Side-chain substitutions in a minibinder against an actinomycete synthase

A site that mixes aromatic rings, small glycine and alanine residues and scattered charges poses a problem of both fit and solvation: a binder has to cover uneven nonpolar surface without stranding polar groups away from water. The target here was 2-succinyl-6-hydroxy-2,4-cyclohexadiene-1-carboxylate synthase from Actinomycetes, possibly one domain of it, and the binder was a helical protein of 90 residues. The structures and outcomes below were model predictions, and none was tested experimentally.

Target sequence: MRVAISTAAAVTLAAGGAFGWYAWNNTSYARRDAARAHAAGYVRRSHTLSSGINLAYAEGPDNGPPVLLLHAQTSAWQTYNRVLPGLARDFHVFAIDLPGHGASSRTPAGYDVHTLTAEVAEFARQVIGQPAIVSGHSSGGLIAAQLAAEFPELVQTVLFEDPPFFSTDPDRAPRTFNYVDLGTPAHEFVHQDVEHDFTNWYLEHNAWIGYFGRSRDRIVSYAKNYRRSHPDRALNLWFAPPRTNEVFAHLNQFDPAFADAFYTFSWQRGFDQAATLSRVHQPAILVHANWRITEAGILEGAMTDEDASRASALMRDCHLERVATGHGFHVEKPAAFVDLMQRLAART

Starting binder sequence: MSNLSLKEQRDLLEDLLNSLSDEEQEAIIKSLIREFIKKTDTKEEISSEDILQRMINENYNFLKPMGFTPIQMFLFMGIMTKEFGVDDND

Folding the sequences together gives this model.
């Protein structure tokens, strides 16, 4: 079977259709994923908090225990589109746009862990109305940890999807890829008024664009022309796979002040992560994705093995789950994410 | 297979590629490189395994965190060379 599958795949690619498929896949995936989530019964809603902050979210059919999904920086609830159909079979899912993201309110004075957690807690209390299975991705995982510790009555169990535990502490954050690639460009962007499109700014100032060497300027010029021609659309690069395009998919709706708060450490103000994790008593799974330290001493990834071991050891009932994926586990292995959520739910 | 719509064919290819391990994808790339070497009639003895390992060492370790699979890296590199003029010195 494997030999026959590999041969068939090689013949298909060699027949000259692979580049056509690749371009089609890169430009259509978001629409196809969104269509599948809609077909599974998800509807777009919003809810206004007592402060007047409006949170956009997707709500699935009431098929079981409630699930609350908290996305990463630069994303929106649609980052979960690949897992939403699978989750709908057994859960009542709520996937929110955090403040500063997607269709939710921008609240630049409130981009800190305590304010954001209180806002998520108000949403959970008013909209969900019972303890939920919570999953947070990356910075959403930091909020999930604080939610579980500070508002335990709202959290039944929790899945932390590759959160930057401890690597976001002020003494370590400057030596992380996220700080260099996103934080620094965002900080510079909010201190100038010549460029008003953060996608264009990020294209010029991110850490990875230098990989393209002499072709950098051609690629950036192409991307800026796309934005000029389609000002109401997120950037989409036909020559880049879905994962790379997810960097841009919601960036036109992202408030860069959110990332600047991580750069200035105002996001982490008063955030004692070790103390927070020691108060997480609910059954938990900590997903730990691939990471490395570059020759320049930059952490690529959210956590080292030491960070993940320390975080899991501080929590009362945490299972550490290593995955052989990059930072976006739910996007790379959606079936495995759904299975893990089902296993987490069974622990209660 | 011949009775499938274009959409159905694309869905099947996507499902197949998503089911392949990195090792299986690398085997496919090695086969494609071997066929390319044969078609160019090069007089230099260039191993498809050495070419693939160089591609992995120089490109995939950077691209993998950005969500590239080995096959996507291979297709991407072809596009960059042809459409954007990335040369071997980069």

Each trial was made from, and compared with, the best design up to that point, called the parent sequence.

Trial 1 combined p.Phe68Met and p.Phe74Leu. Binder Phe68, in a loop, rested against target Pro241, while Phe74 in helix 4 had no steady target contact. The model suggested that the pair hindered recognition of the target. The variant could not be placed reliably, so its contacts were unknown. Losing a ring against the proline may have mattered, but neither substitution was tried alone.

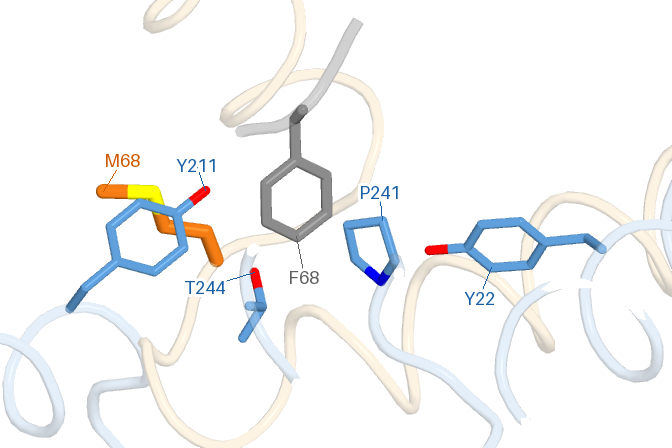
The p.Phe68Met variant is overlaid on the parent pose, with the old side chain gray, the new one orange and target Tyr22, Tyr211, Pro241 and Thr244 blue. Here and below, any dashes link polar atoms that lie close in one sampled model; some don't hold up in repeat predictions, and the text doesn't count them.

Trial 2 made p.Asn59Phe in helix 3, where the asparagine formed a hydrogen bond to target Tyr211. The predicted change in binding was a decrease, and no dependable pose emerged. The phenylalanine side chain could not have kept that hydrogen bond, and its bulk may also have fitted poorly.

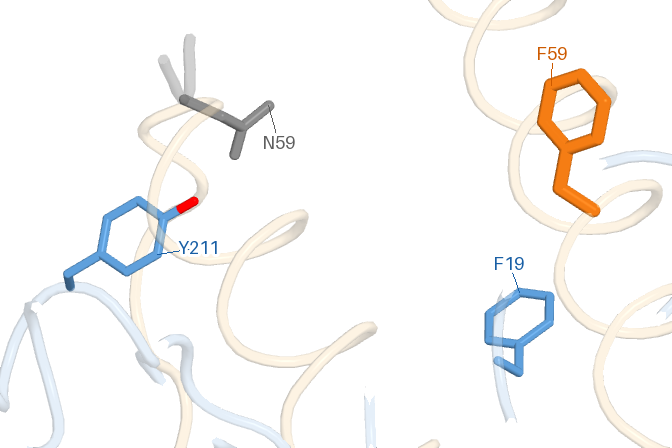
The p.Asn59Phe variant is overlaid on the parent pose near target Phe19 and Tyr211.

Trial 3 made p.Glu24Asn in helix 2, at a residue with no lasting contact with the target. The substitution was expected to weaken the complex. The variant's placement was uncertain, and the contacts did not explain the result.

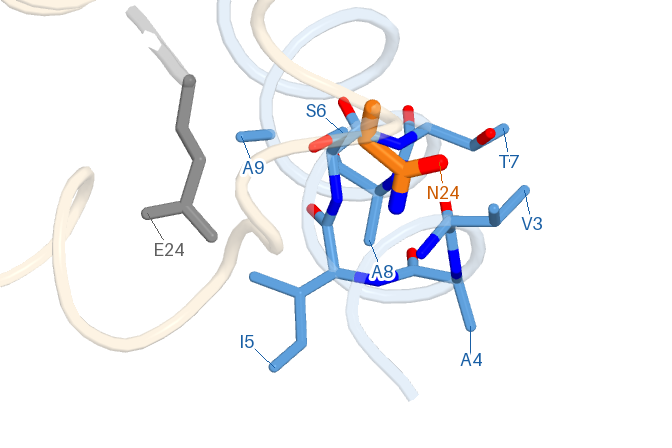
The p.Glu24Asn variant is overlaid on the parent pose with target residues Val3 through Ala9.

Trial 4 made p.Pro65Phe in helix 3, where the proline had no steady partner on the target. With this substitution applied, predicted binding went up, and the variant became the parent sequence. Phe65 lay against target Phe177, Glu300 and Gly301. The pose shifted, bringing binder Asn61 against target Arg292 and costing binder Met66 a backbone hydrogen bond to target Thr244. The ring probably helped by covering surface that proline could not reach, although removing a proline may also have eased the helix.

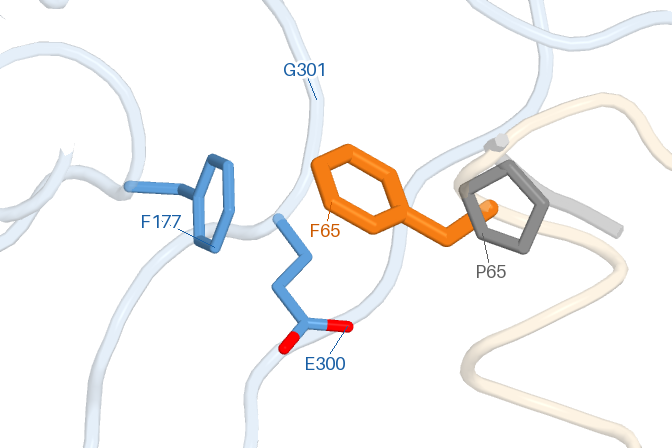
The p.Pro65Phe substitution is shown with target Phe177, Glu300 and Gly301.

Trial 5 made p.Phe68Asp, at the loop residue that leaned on target Pro241. By the model's reckoning, the variant was a weaker binder than the parent sequence, and it had no trustworthy pose. A carboxylate is costly to bury against a nonpolar proline. The result was consistent with a preference for an aromatic ring here, as was trial 1.

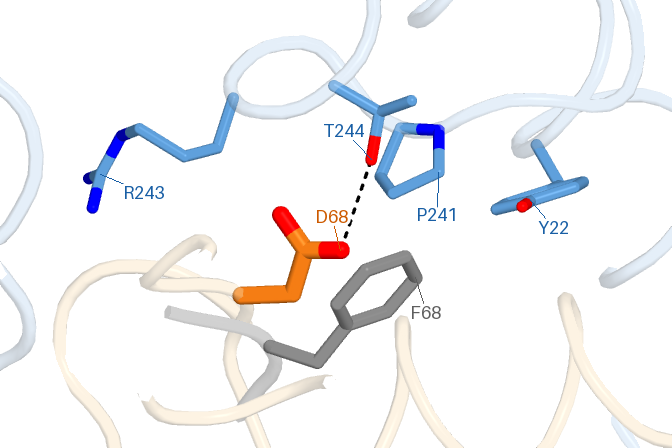
The p.Phe68Asp substitution is shown with target Tyr22, Pro241, Arg243 and Thr244.

Trial 6 combined p.Leu63Asn and p.Met66Val in helix 3. Binder Leu63 grazed target Phe212, and Met66 sat against target Trp208. The pair left the binder's predicted hold on the target looser, and the new contacts could not be resolved. Asparagine adds polarity, while valine is shorter than methionine and less suited to a helix, so either could have been responsible.

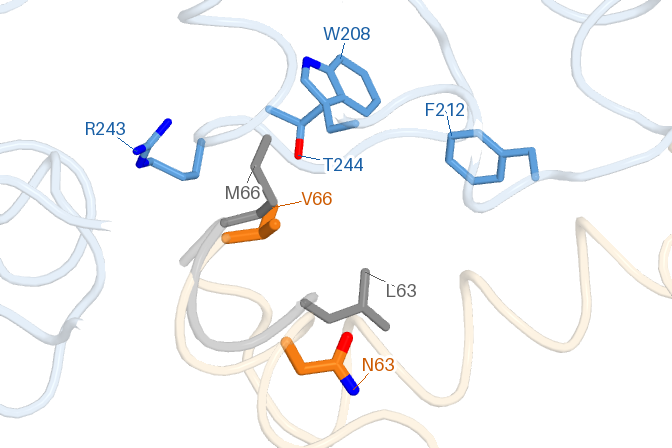
The p.Leu63Asn and p.Met66Val substitutions are shown with target Trp208, Phe212, Arg243 and Thr244.

Trial 7 made p.Phe36Leu in helix 2, where the ring only brushed target Val11. The model suggested that recognition was essentially unaffected, and the parent sequence was kept. Leu36 made no steady target contact, so the marginal one it replaced had probably contributed little.

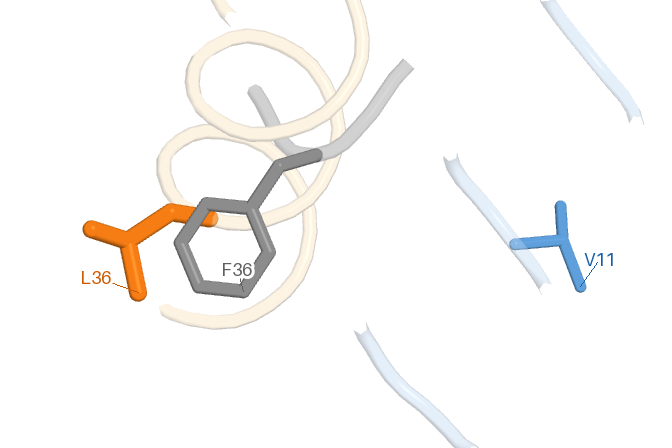
The p.Phe36Leu substitution is shown with target Val11.

Trial 8 combined p.Gly67Trp and p.Gly78Glu. Binder Gly67, in a loop, lay just within reach of target Arg243, Gly326 and Glu332, while Gly78 in helix 4 had no regular partner. The computed change in binding was a large decrease, and the model found no reliable arrangement for the complex. Tryptophan may have crowded the loop, or glutamate may have brought charge near nonpolar surface; the trial did not separate these effects.

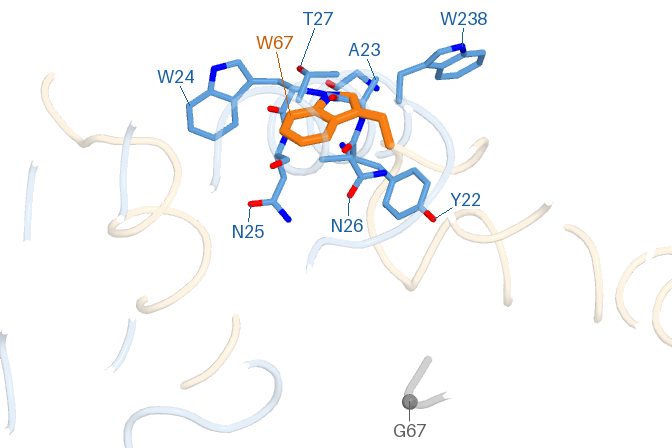
The p.Gly67Trp variant is overlaid on the parent pose, with target residues including Gly20, Tyr22, Trp24 and Trp238.

Trial 9 made p.Gly67Arg alone, at the same glycine beside target Arg243, Gly326 and Glu332. It was expected to weaken the complex, and its contacts remained undetermined. Since both variants with a large residue here fared worse, the loop may have needed glycine's small size or backbone freedom.

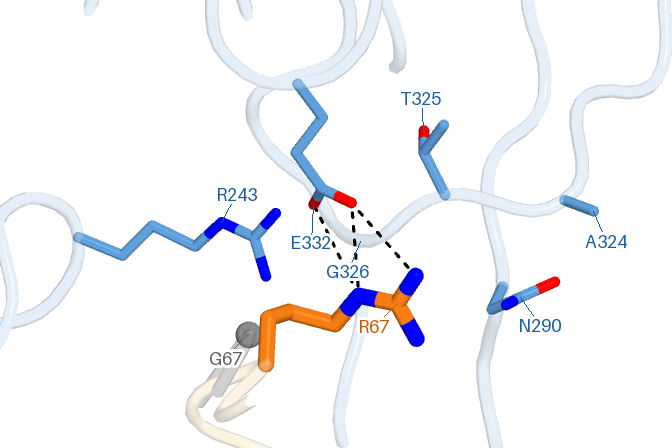
The p.Gly67Arg substitution is shown with target residues including Arg243, Gly326 and Glu332.

Trial 10 made p.Asp41Phe in the loop after helix 2, where the aspartate had no steady target contact. When it was applied, predicted binding rose sharply, and the variant became the parent sequence. Phe41 settled against target Tyr211, Phe212 and Gly213, and the pose shifted. In binder helix 1, Leu6 gained contact with target Gly17 and Trp21, and Lys7 with Trp21. Binder Arg10 left target Trp24, binder Leu13 left Trp21, and the salt bridge from binder Glu14 to target Arg32 was lost. Burying a ring on an aromatic patch was the likely benefit, though the repositioning may have contributed.

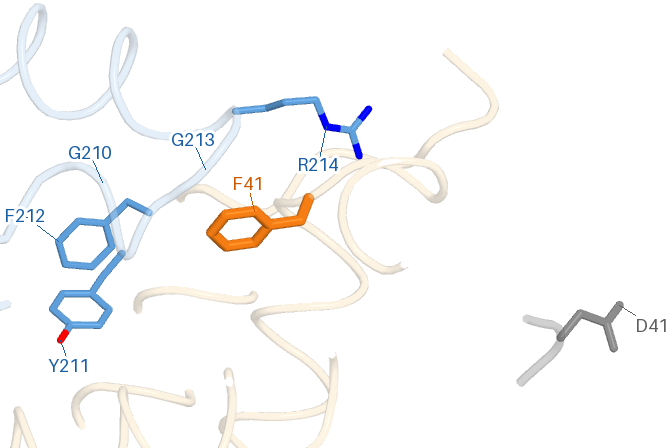
The p.Asp41Phe substitution is shown with target Gly210 through Arg214, with the earlier binder overlaid on the new pose.

Trial 11 combined p.Arg10Tyr in helix 1 and p.Gly78Thr in helix 4. Binder Arg10 lay against target Ala18 and Trp21, while Gly78 had no consistent contact. The pair tightened the modelled hold on the target, and both were carried forward. Tyr10 kept the arginine's partners and added target Tyr22, and Thr78 reached target Phe19. Binder Arg54 gained a salt bridge to target Glu295 and binder Phe76 met target Ala240, while binder Leu75 lost Ala18. Fuller coverage of the target's aromatic helix plausibly helped, but neither substitution could be credited alone.

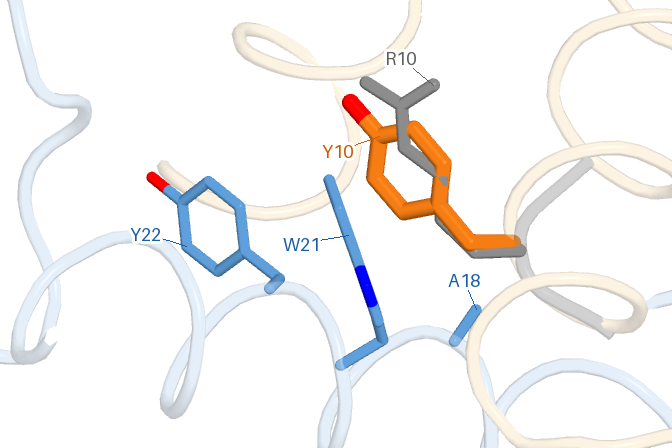
The p.Arg10Tyr substitution is shown with target Ala18, Trp21 and Tyr22.

Trial 12 made p.Leu6Trp in helix 1, where leucine covered target Gly17, Gly20 and Trp21. The predicted hold stayed about as it was, and the substitution was not retained. Trp6 touched the same residues, while binder Leu13 lost contact with target Ala18. The larger side chain apparently offered no net advantage.

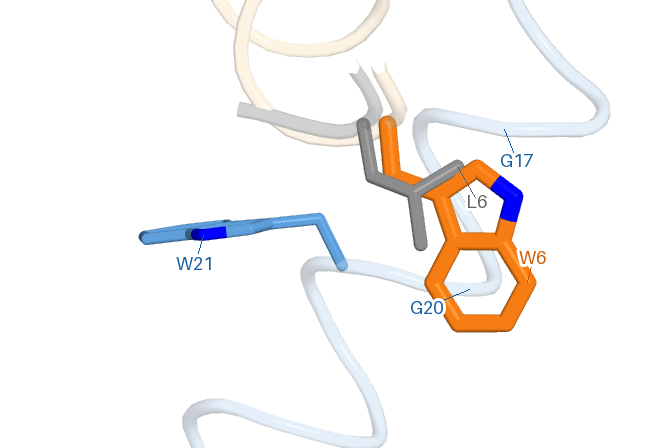
The p.Leu6Trp substitution is shown with target Gly17, Gly20 and Trp21.

Trial 13 combined p.Leu13Val in helix 1 and p.Asn61His in helix 3, whose original residues touched target Ala18 and Arg292, respectively. The model suggested little effect on recognition, so the parent sequence stood. Val13 met target Val11, Ala14 and Ala18, His61 stayed on Arg292, and binder Glu58 gained a hydrogen bond to the backbone of target Glu295. The added contacts may have been weak, or the two substitutions may have offset each other.

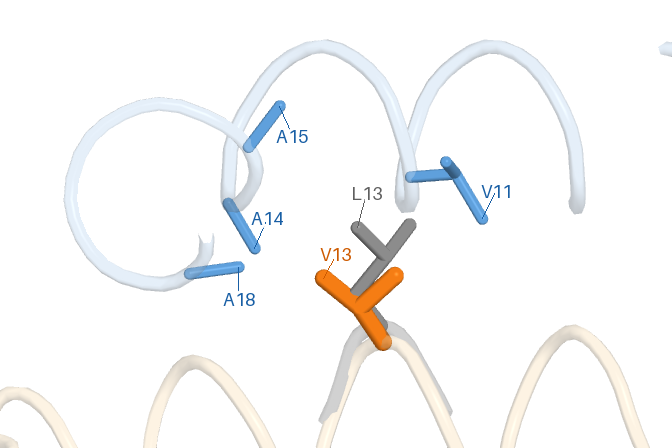
The p.Leu13Val substitution is shown with target Val11, Ala14, Ala15 and Ala18.

Trial 14 combined p.Lys7Arg in helix 1 and p.Phe84Tyr in helix 4. Binder Lys7 rested on target Trp21. Binder Phe84 nestled against target Arg218, Ile219 and Phe239, and its backbone formed hydrogen bonds to Ser215 and Arg218. The predicted change in binding was negligible, and neither substitution was kept. Both new residues preserved these contacts, as conservative exchanges often do, although binder Phe76 lost target Ala240 and binder Gly85 lost a backbone hydrogen bond to Arg218.

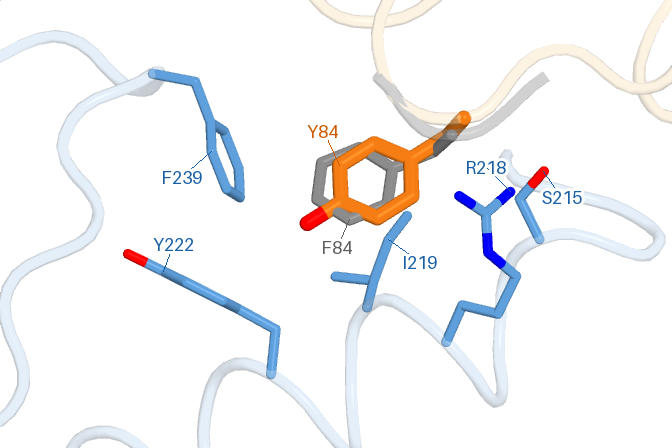
The p.Phe84Tyr substitution is shown with target Ser215, Arg218, Ile219, Tyr222 and Phe239.

Trial 15 made p.Thr78Ser in helix 4, where threonine touched target Phe19. By the model's reckoning, the variant bound about as well as the parent sequence, which was retained. Ser78 still reached Phe19, suggesting that the threonine methyl group was dispensable.

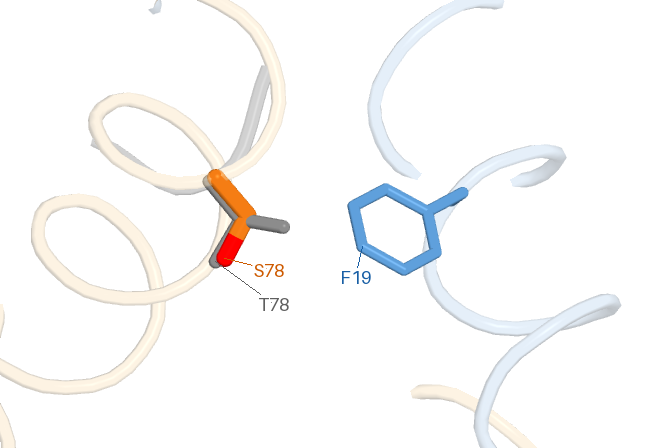
The p.Thr78Ser substitution is shown with target Phe19.

The best design overall came from trial 11 and carried p.Arg10Tyr, p.Asp41Phe, p.Pro65Phe and p.Gly78Thr. It was predicted to bind far better than the starting sequence, and its interface was modelled with confidence.

Final binder sequence: MSNLSLKEQYDLLEDLLNSLSDEEQEAIIKSLIREFIKKTFTKEEISSEDILQRMINENYNFLKFMGFTPIQMFLFMTIMTKEFGVDDND

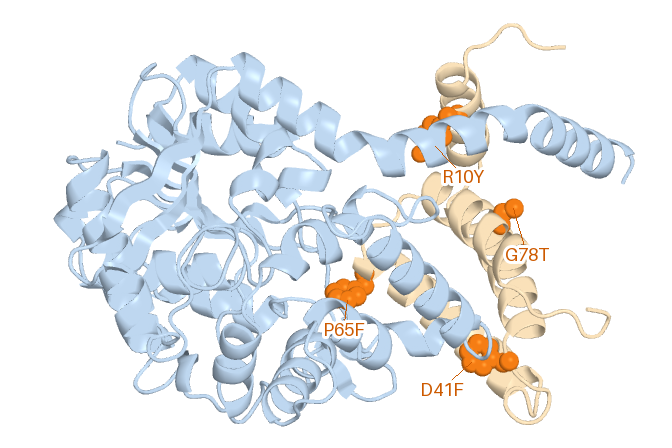
The whole final complex is shown with the target pale blue, the binder pale orange and the side chains that differ from the start as orange spheres.

The predictions favored aromatic side chains set against the target's aromatic patches. The clearest cases were binder Phe41 on target Tyr211 and Phe212, and binder Phe65 on target Phe177. Binder Tyr10, on target Trp21 and Tyr22, was favored together with a small hydroxyl-bearing residue at binder position 78, on target Phe19. Binder Phe62, Leu75, Phe76, Ile79 and Met80 supplied further nonpolar contact, and binder Arg54 and Glu58 formed salt bridges with target Glu295 and Arg292, although none of these was varied. Binder position 6 accepted leucine or tryptophan, and positions 7, 13, 61 and 84 tolerated modest exchanges, made in pairs, without gain.

The predictions also favored keeping binder Glu24, Asn59, Gly67 and Phe68, and the nonpolar pair Leu63 and Met66, all examined only in earlier poses. Among single substitutions, the choices to avoid were asparagine at position 24, phenylalanine at 59, a large residue such as arginine at 67, and aspartate at 68. Added rings were favored where they reached new nonpolar surface, and extra bulk alone brought no predicted benefit.